Q: A helix phenylalanine of the target, an ABM domain-containing protein from Sistotremastrum, lies beneath a nanobody's CDR2.

Target: MSASPKKIGGRFTLVAKIIAKAGKEQDVAKYLNAVRLSAISDKEPNCYTYRVNQFQNTFVIFEEYENPEALKFHSQQPDFQAWSKQIPNLVEGTPEVHFFKEQTSKL

Starting nanobody: QVQLQESGGGLVQAGGSLRLSCAASGTSINDYDSGWYRQAPGKERELVAGITLIIVIKYADSVKGRFTISRDNAKNTVYLQMNSLKPEDTAVYYCAVSDFEITDDPSDAAYWGQGTQVTVSS

The predicted pose of the binder on its target:
Amino acid sequence: MSASPKKIGGRFTLVAKIIAKAGKEQDVAKYLNAVRLSAISDKEPNCYTYRVNQFQNTFVIFEEYENPEALKFHSQQPDFQAWSKQIPNLVEGTPEVHFFKEQTSKL
Amino acid sequence: QVQLQESGGGLVQAGGSLRLSCAASGTSINDYDSGWYRQAPGKERELVAGITLIIVIKYADSVKGRFTISRDNAKNTVYLQMNSLKPEDTAVYYCAVSDFEITDDPSDAAYWGQGTQVTVSS
Repeated sequence: MSASPKKIGGRFTLVAKIIAKAGKEQDVAKYLNAVRLSAISDKEPNCYTYRVNQFQNTFVIFEEYENPEALKFHSQQPDFQAWSKQIPNLVEGTPEVHFFKEQTSKL
Repeated sequence: QVQLQESGGGLVQAGGSLRLSCAASGTSINDYDSGWYRQAPGKERELVAGITLIIVIKYADSVKGRFTISRDNAKNTVYLQMNSLKPEDTAVYYCAVSDFEITDDPSDAAYWGQGTQVTVSS
């Protein structure tokens, strides 16, 4: 079970898993790439990492944010909103999301 | 000021359906995690369903497969579609929002509606 961003306190990472519906993989990739390009741009200065990985119809996204407010801001961006509207049409179920505090080198 | 108004409750026979609505004002519903909780007489308030800012959906095990939470941004409204209703679903249903985290702990919610009664007769 993952922690919540508020309980982590400060910078956190997020892993999302998305299963595209059969035949929708290219559409999911297109929308996620638009979200990624917005996230790594100057529009989202407190999103530090946004990496989309794909195998067949499975997508895994690794993200890093300064704080919960940065994730809220990310969710409000036009490209994220456009993606979120398509999720029922393109994705099996809903995205699976887990939050973590990055383990330091001392561990 | 954020305000939440529930509607759609009522009396229904077991096996029936109801659709609850939670209209938000004073903010955009997209700025919050949203959820439905319920409280039966003599029981603690429990999470029924939640939908997060990043479109993760959660359900209590007792309602999974029967209830569906959704949002309509154009109407600034969160819905709970309740199918295959059982007498044990009888409760006051509350809409709630949180800045970022709807959980099974009701104290994490920031704003609450007044509640709407759902009564399921056998």

How do they meet?

A: All structures and outcomes here are computed predictions, with nothing measured experimentally. Numbering is sequential along each chain. In CDR2, I54 rests on that phenylalanine, target F80, along with L71, V97 and F99. CDR1 reaches the target's K72 and Q76, and CDR3 its S4, P5 and L71.

Q: Would you keep the binder mutant I55M or drop it?

A: Keep it; predicted binding improves, making it the current lead. Like isoleucine, this CDR2 methionine touches target S84 and I87. Its flexibility may help the loop settle, since binder M55 and I57 gain backbone hydrogen bonds to target T94. Framework N73 also bonds to target Q81, although I54 and I57 lose some packing.

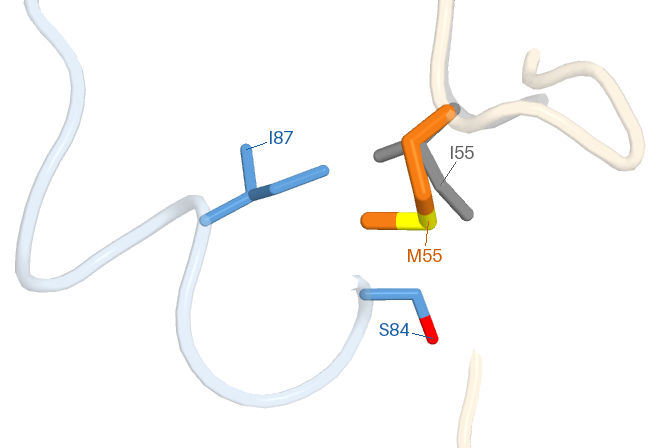
I55M beside target S84 and I87, with the old side chain gray, the new one orange and target residues blue. These views use one predicted model apiece and draw its polar contacts as dashes; a bond that most other predictions lack is treated as absent in the text.

Q: Explain what L53E+I54L+M55I+D108F does to binding.

A: It severely impairs predicted binding, leaving no reliable pose. Charging position 53, where leucine lies against target K72, may contribute, as may losing methionine, but the substitutions cannot be separated.

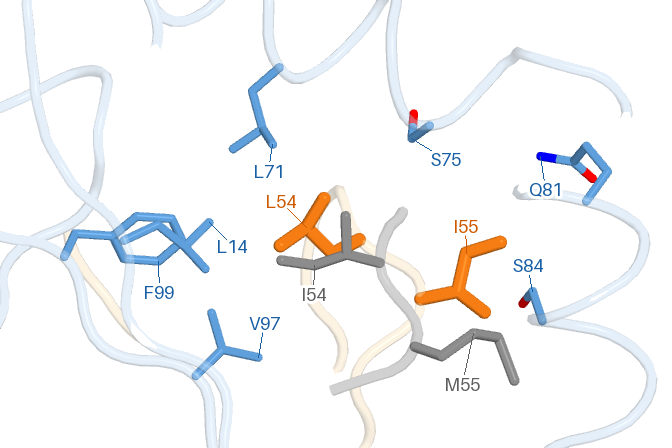
I54L and M55I near target L71, S84, V97 and F99.

Q: Does L53Q+I54E+M55Q reduce binding?

A: Yes, sharply in the prediction, and the nanobody's placement becomes uncertain. Three hydrophobic CDR2 side chains turn polar or charged. Burying glutamate where I54 meets target F80 and V97 would probably be costly.

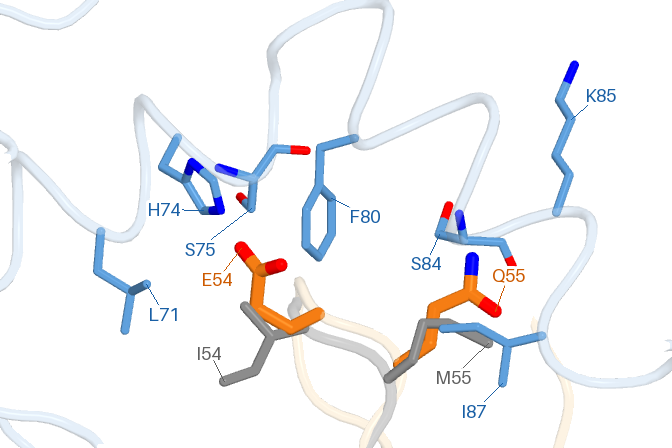
I54E and M55Q overlaid on the lead's pose, near target L71, F80, S84 and I87.

Q: What's N30L+E101D likely to do to binding?

A: Likely enhance it, so both are carried forward. In CDR1, leucine settles against target Q81, which asparagine only grazes. In CDR3, the shorter aspartate still touches target S4 but loses the hydrogen bond, while binder D99 gains a salt bridge to target K72. Either substitution could be responsible.

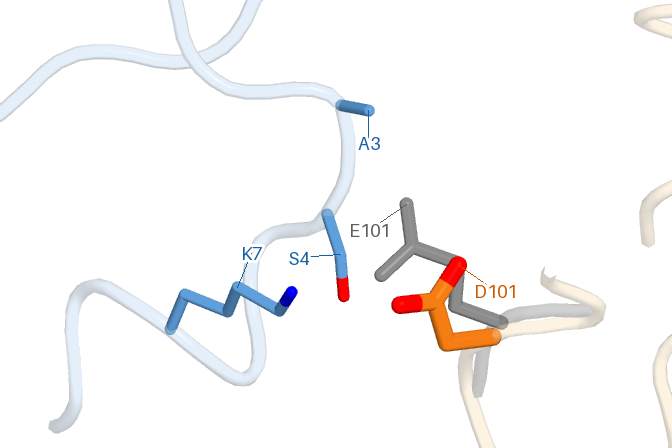
E101D near target A3, S4 and K7.

Q: What would you anticipate from L30I+D31K+S34M+I54L?

A: A predicted improvement, and this becomes the current lead. I30 spans target Q76 and Q81, while K31 replaces aspartate's hydrogen bonds to target K72 and Q76 with packing. L54 retains isoleucine's hydrophobic partners, M34 makes no lasting contact, and binder L53 gains target S75. Broader packing along the helix may explain the shared gain.

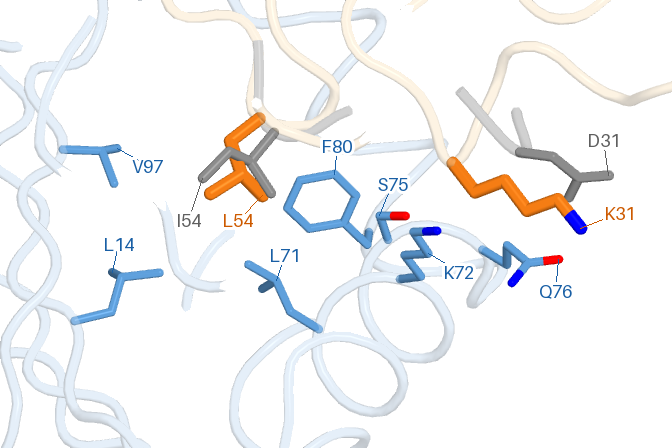
I54L and D31K with target L71, K72, Q76, F80 and V97.

Q: Would you keep G50P+K58P or drop it?

A: Drop it; modelled binding suffers badly, with no dependable pose. Neither original residue steadily touches the target, so the prolines probably distort the backbone supporting CDR2.

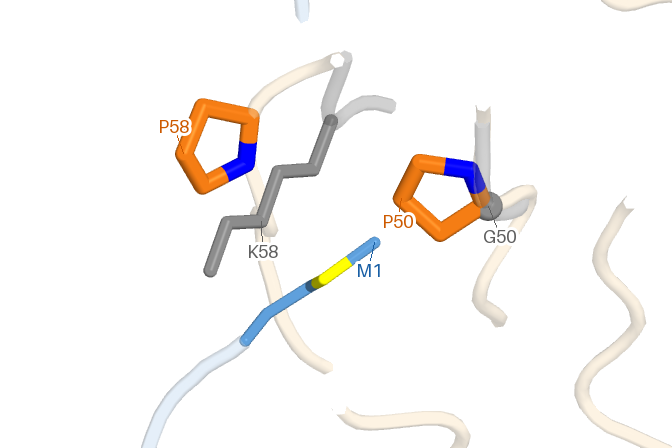
K58P and G50P overlaid on the lead's pose, with target M1.

Q: Explain what P106V does.

A: It leaves predicted binding about unchanged, so the current lead stands. Neither side chain at this CDR3 position holds a target contact. Binder L53 slips off target K72 and S75 without evident cost.

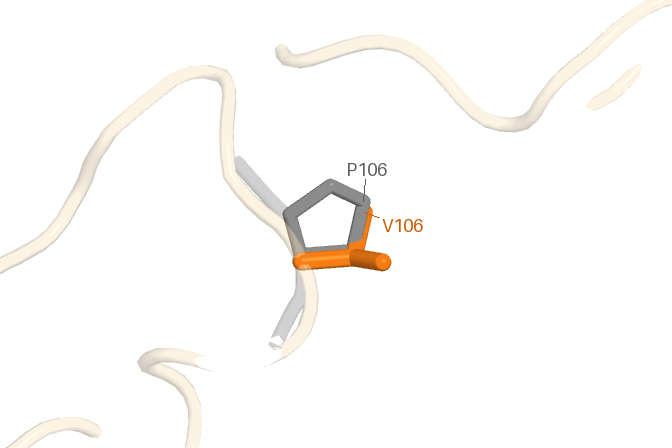
P106V, with no target residue close enough to draw.

Q: Does F100L+T103S+A110K reduce binding?

A: No, it increases computed binding, and all three join the current lead. L100 gives up phenylalanine's contact with target L71, keeps P5, P68 and K72, and adds K6 and a backbone hydrogen bond to S4. Binder D101 loses a hydrogen bond to that serine. The smaller leucine may seat CDR3 better, though positions 103 and 110 could help indirectly.

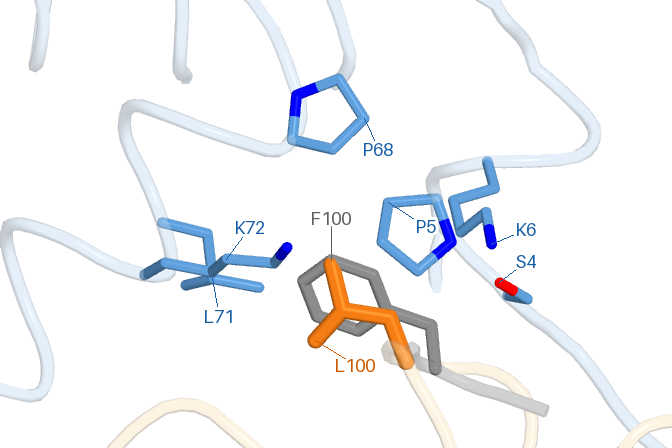
F100L among target S4, P5, K6, P68, L71 and K72.

Q: What's M55I+D101E+P106V likely to do?

A: Likely diminish binding. Isoleucine misses target P88, which M55 now reaches, and glutamate moves the salt bridge from target K6 to K7. P106V alone is about neutral in an earlier lead, which points toward the other two.

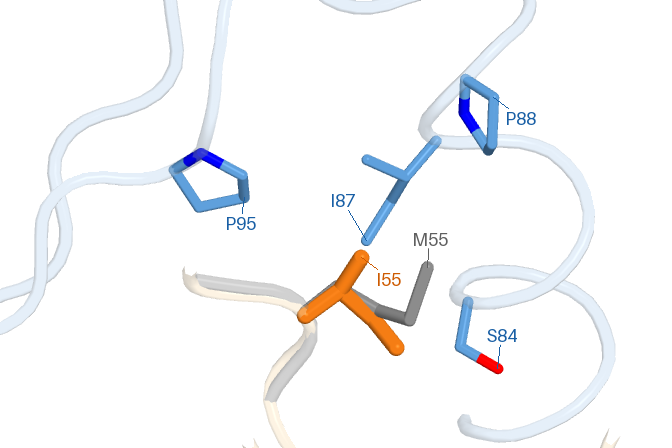
M55I beside target S84, I87, P88 and P95.

Q: If you tried V56T, what would you anticipate?

A: Essentially no change in predicted binding, so valine stays. It lies against target P95 and V97, whereas the similarly sized threonine hydrogen-bonds to the P95 backbone, perhaps offsetting the lost packing.

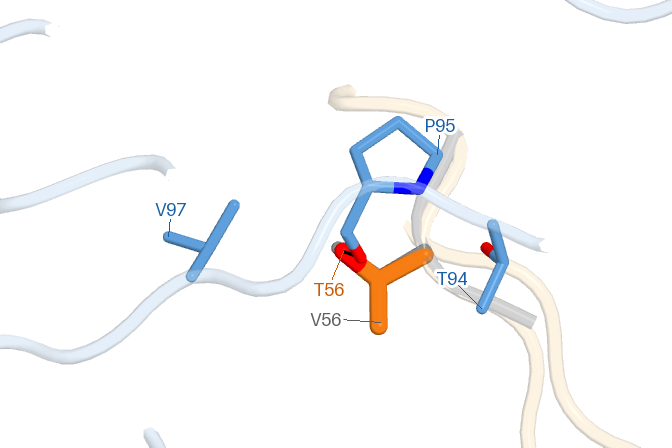
V56T beside target T94, P95 and V97.

Q: Keep or drop K31D+L100G+D101E?

A: Drop it; expected binding suffers. Glycine retains the backbone bond to target S4 but has no side chain to cover P5, K6, P68 and K72. D31 trades packing on target K72 for a hydrogen bond to Q76, and E101 pairs with target K7 instead of K6. Lost packing is a plausible cause.

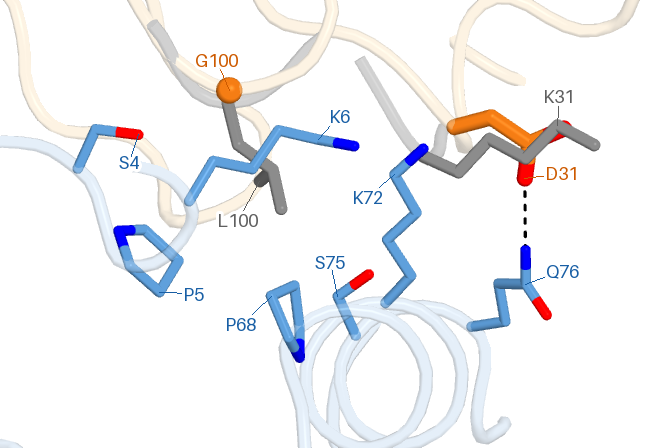
L100G and K31D with target P5, K6, P68, K72 and Q76.

Q: Explain what L54Y+I57F+L100D+S103W does.

A: It greatly impairs modelled binding and shifts the pose. Y54 leaves target F80 and V97 for A3, P5 and F99. F57 trades a backbone bond to target T94 for packing, D100 exchanges leucine's contacts for a salt bridge to target K6, and W103 merely brushes target A3. The new contacts apparently cannot replace the original fit.

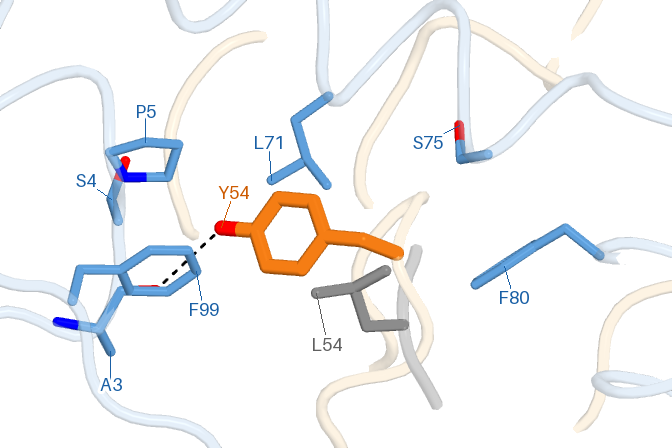
L54Y among target A3, P5, L71, F80 and F99.

Q: Does L53I+L54N+V56S reduce binding?

A: Yes, predicted binding falls steeply, and no trustworthy pose emerges. Asparagine and serine probably make poor partners for the nonpolar target surface of L71, F80, P95 and V97 that binder L54 and V56 cover.

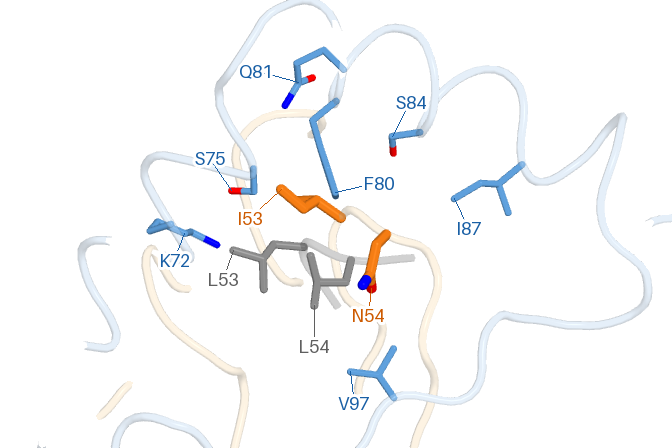
L54N and L53I near target K72, S75, F80 and V97.

Q: What's L53F+L54D+D104T likely to do?

A: Likely diminish binding drastically. There is no credible pose to read, but the main suspect is aspartate, which puts a charge where leucine meets target L71, F80 and V97.

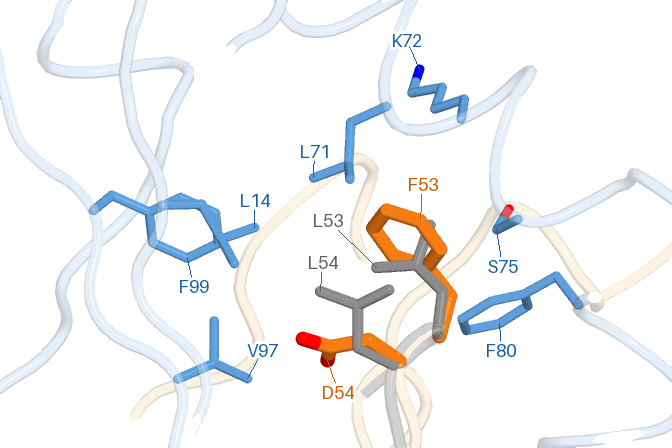
L54D and L53F overlaid on the lead's pose, near target L71, K72, F80 and V97.

Q: What outcome would you anticipate for V56I?

A: A large predicted decline. Isoleucine keeps target V97 but loses P95, while binder K31 and L53 come away from the helix bearing target K72. The extra methyl group may crowd the loop, though the contacts hardly explain so large a drop.

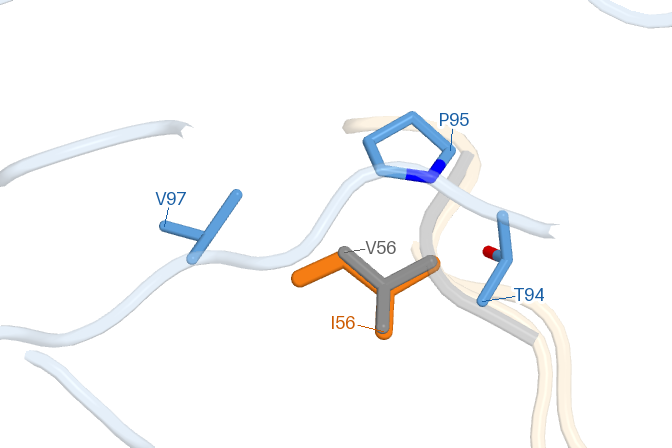
V56I beside target T94, P95 and V97.

Q: Would you keep L53F+L54F?

A: Drop it; computed binding suffers. F53 adds target L71, but F54 loses target L71 and F80 while gaining F99. Binder M55 also loses target P88 and its backbone bond to T94. Two rings may be too bulky here.

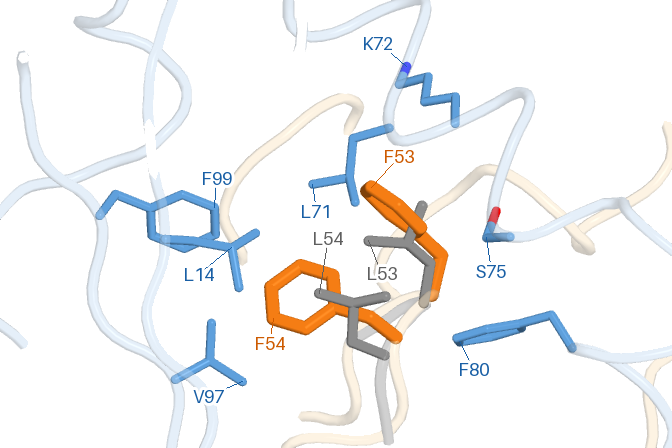
L54F and L53F among target L71, K72, F80, V97 and F99.

Q: Which design comes out best?

A: The one carrying N30I+D31K+S34M+I54L+I55M+F100L+E101D+T103S+A110K. It is predicted to bind far better than the starting nanobody, with a confidently modelled interface.

Final nanobody: QVQLQESGGGLVQAGGSLRLSCAASGTSIIKYDMGWYRQAPGKERELVAGITLLMVIKYADSVKGRFTISRDNAKNTVYLQMNSLKPEDTAVYYCAVSDLDISDDPSDAKYWGQGTQVTVSS

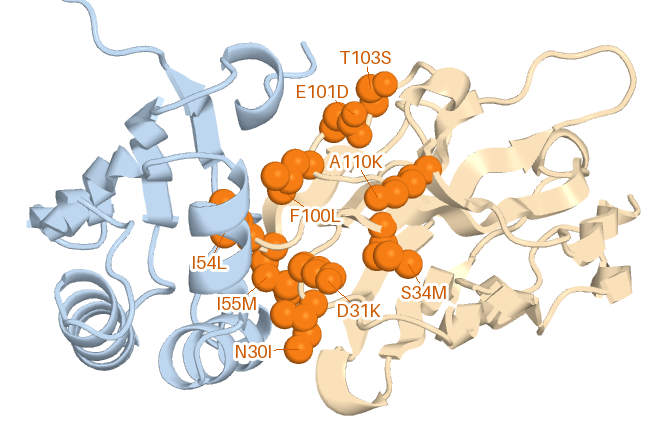
The final complex, with the target pale blue, the binder pale orange and side chains differing from the start as orange spheres.

Q: What does this target want from a binder?

A: The predictions favor a hydrophobic CDR2 of moderate bulk. Leucine or isoleucine at 54 covers target L71, F80 and V97, with binder L53 alongside on target K72 and S75. Methionine at 55 reaches target S84, I87 and P88, while backbone bonds hold target T94. Position 56 suits a small branched side chain, valine or threonine.

Around that core, the favored designs put an aliphatic residue at 30 against target Q81, leucine at 100 against target P5 and P68, and aspartates at 99 and 101 near target K6 and K72, although no mutant isolates these. The predictions argue against isoleucine at 56 and against combinations that make the CDR2 tip polar or bulkier, flank it with prolines, or remove the hydrophobic side chain at 100.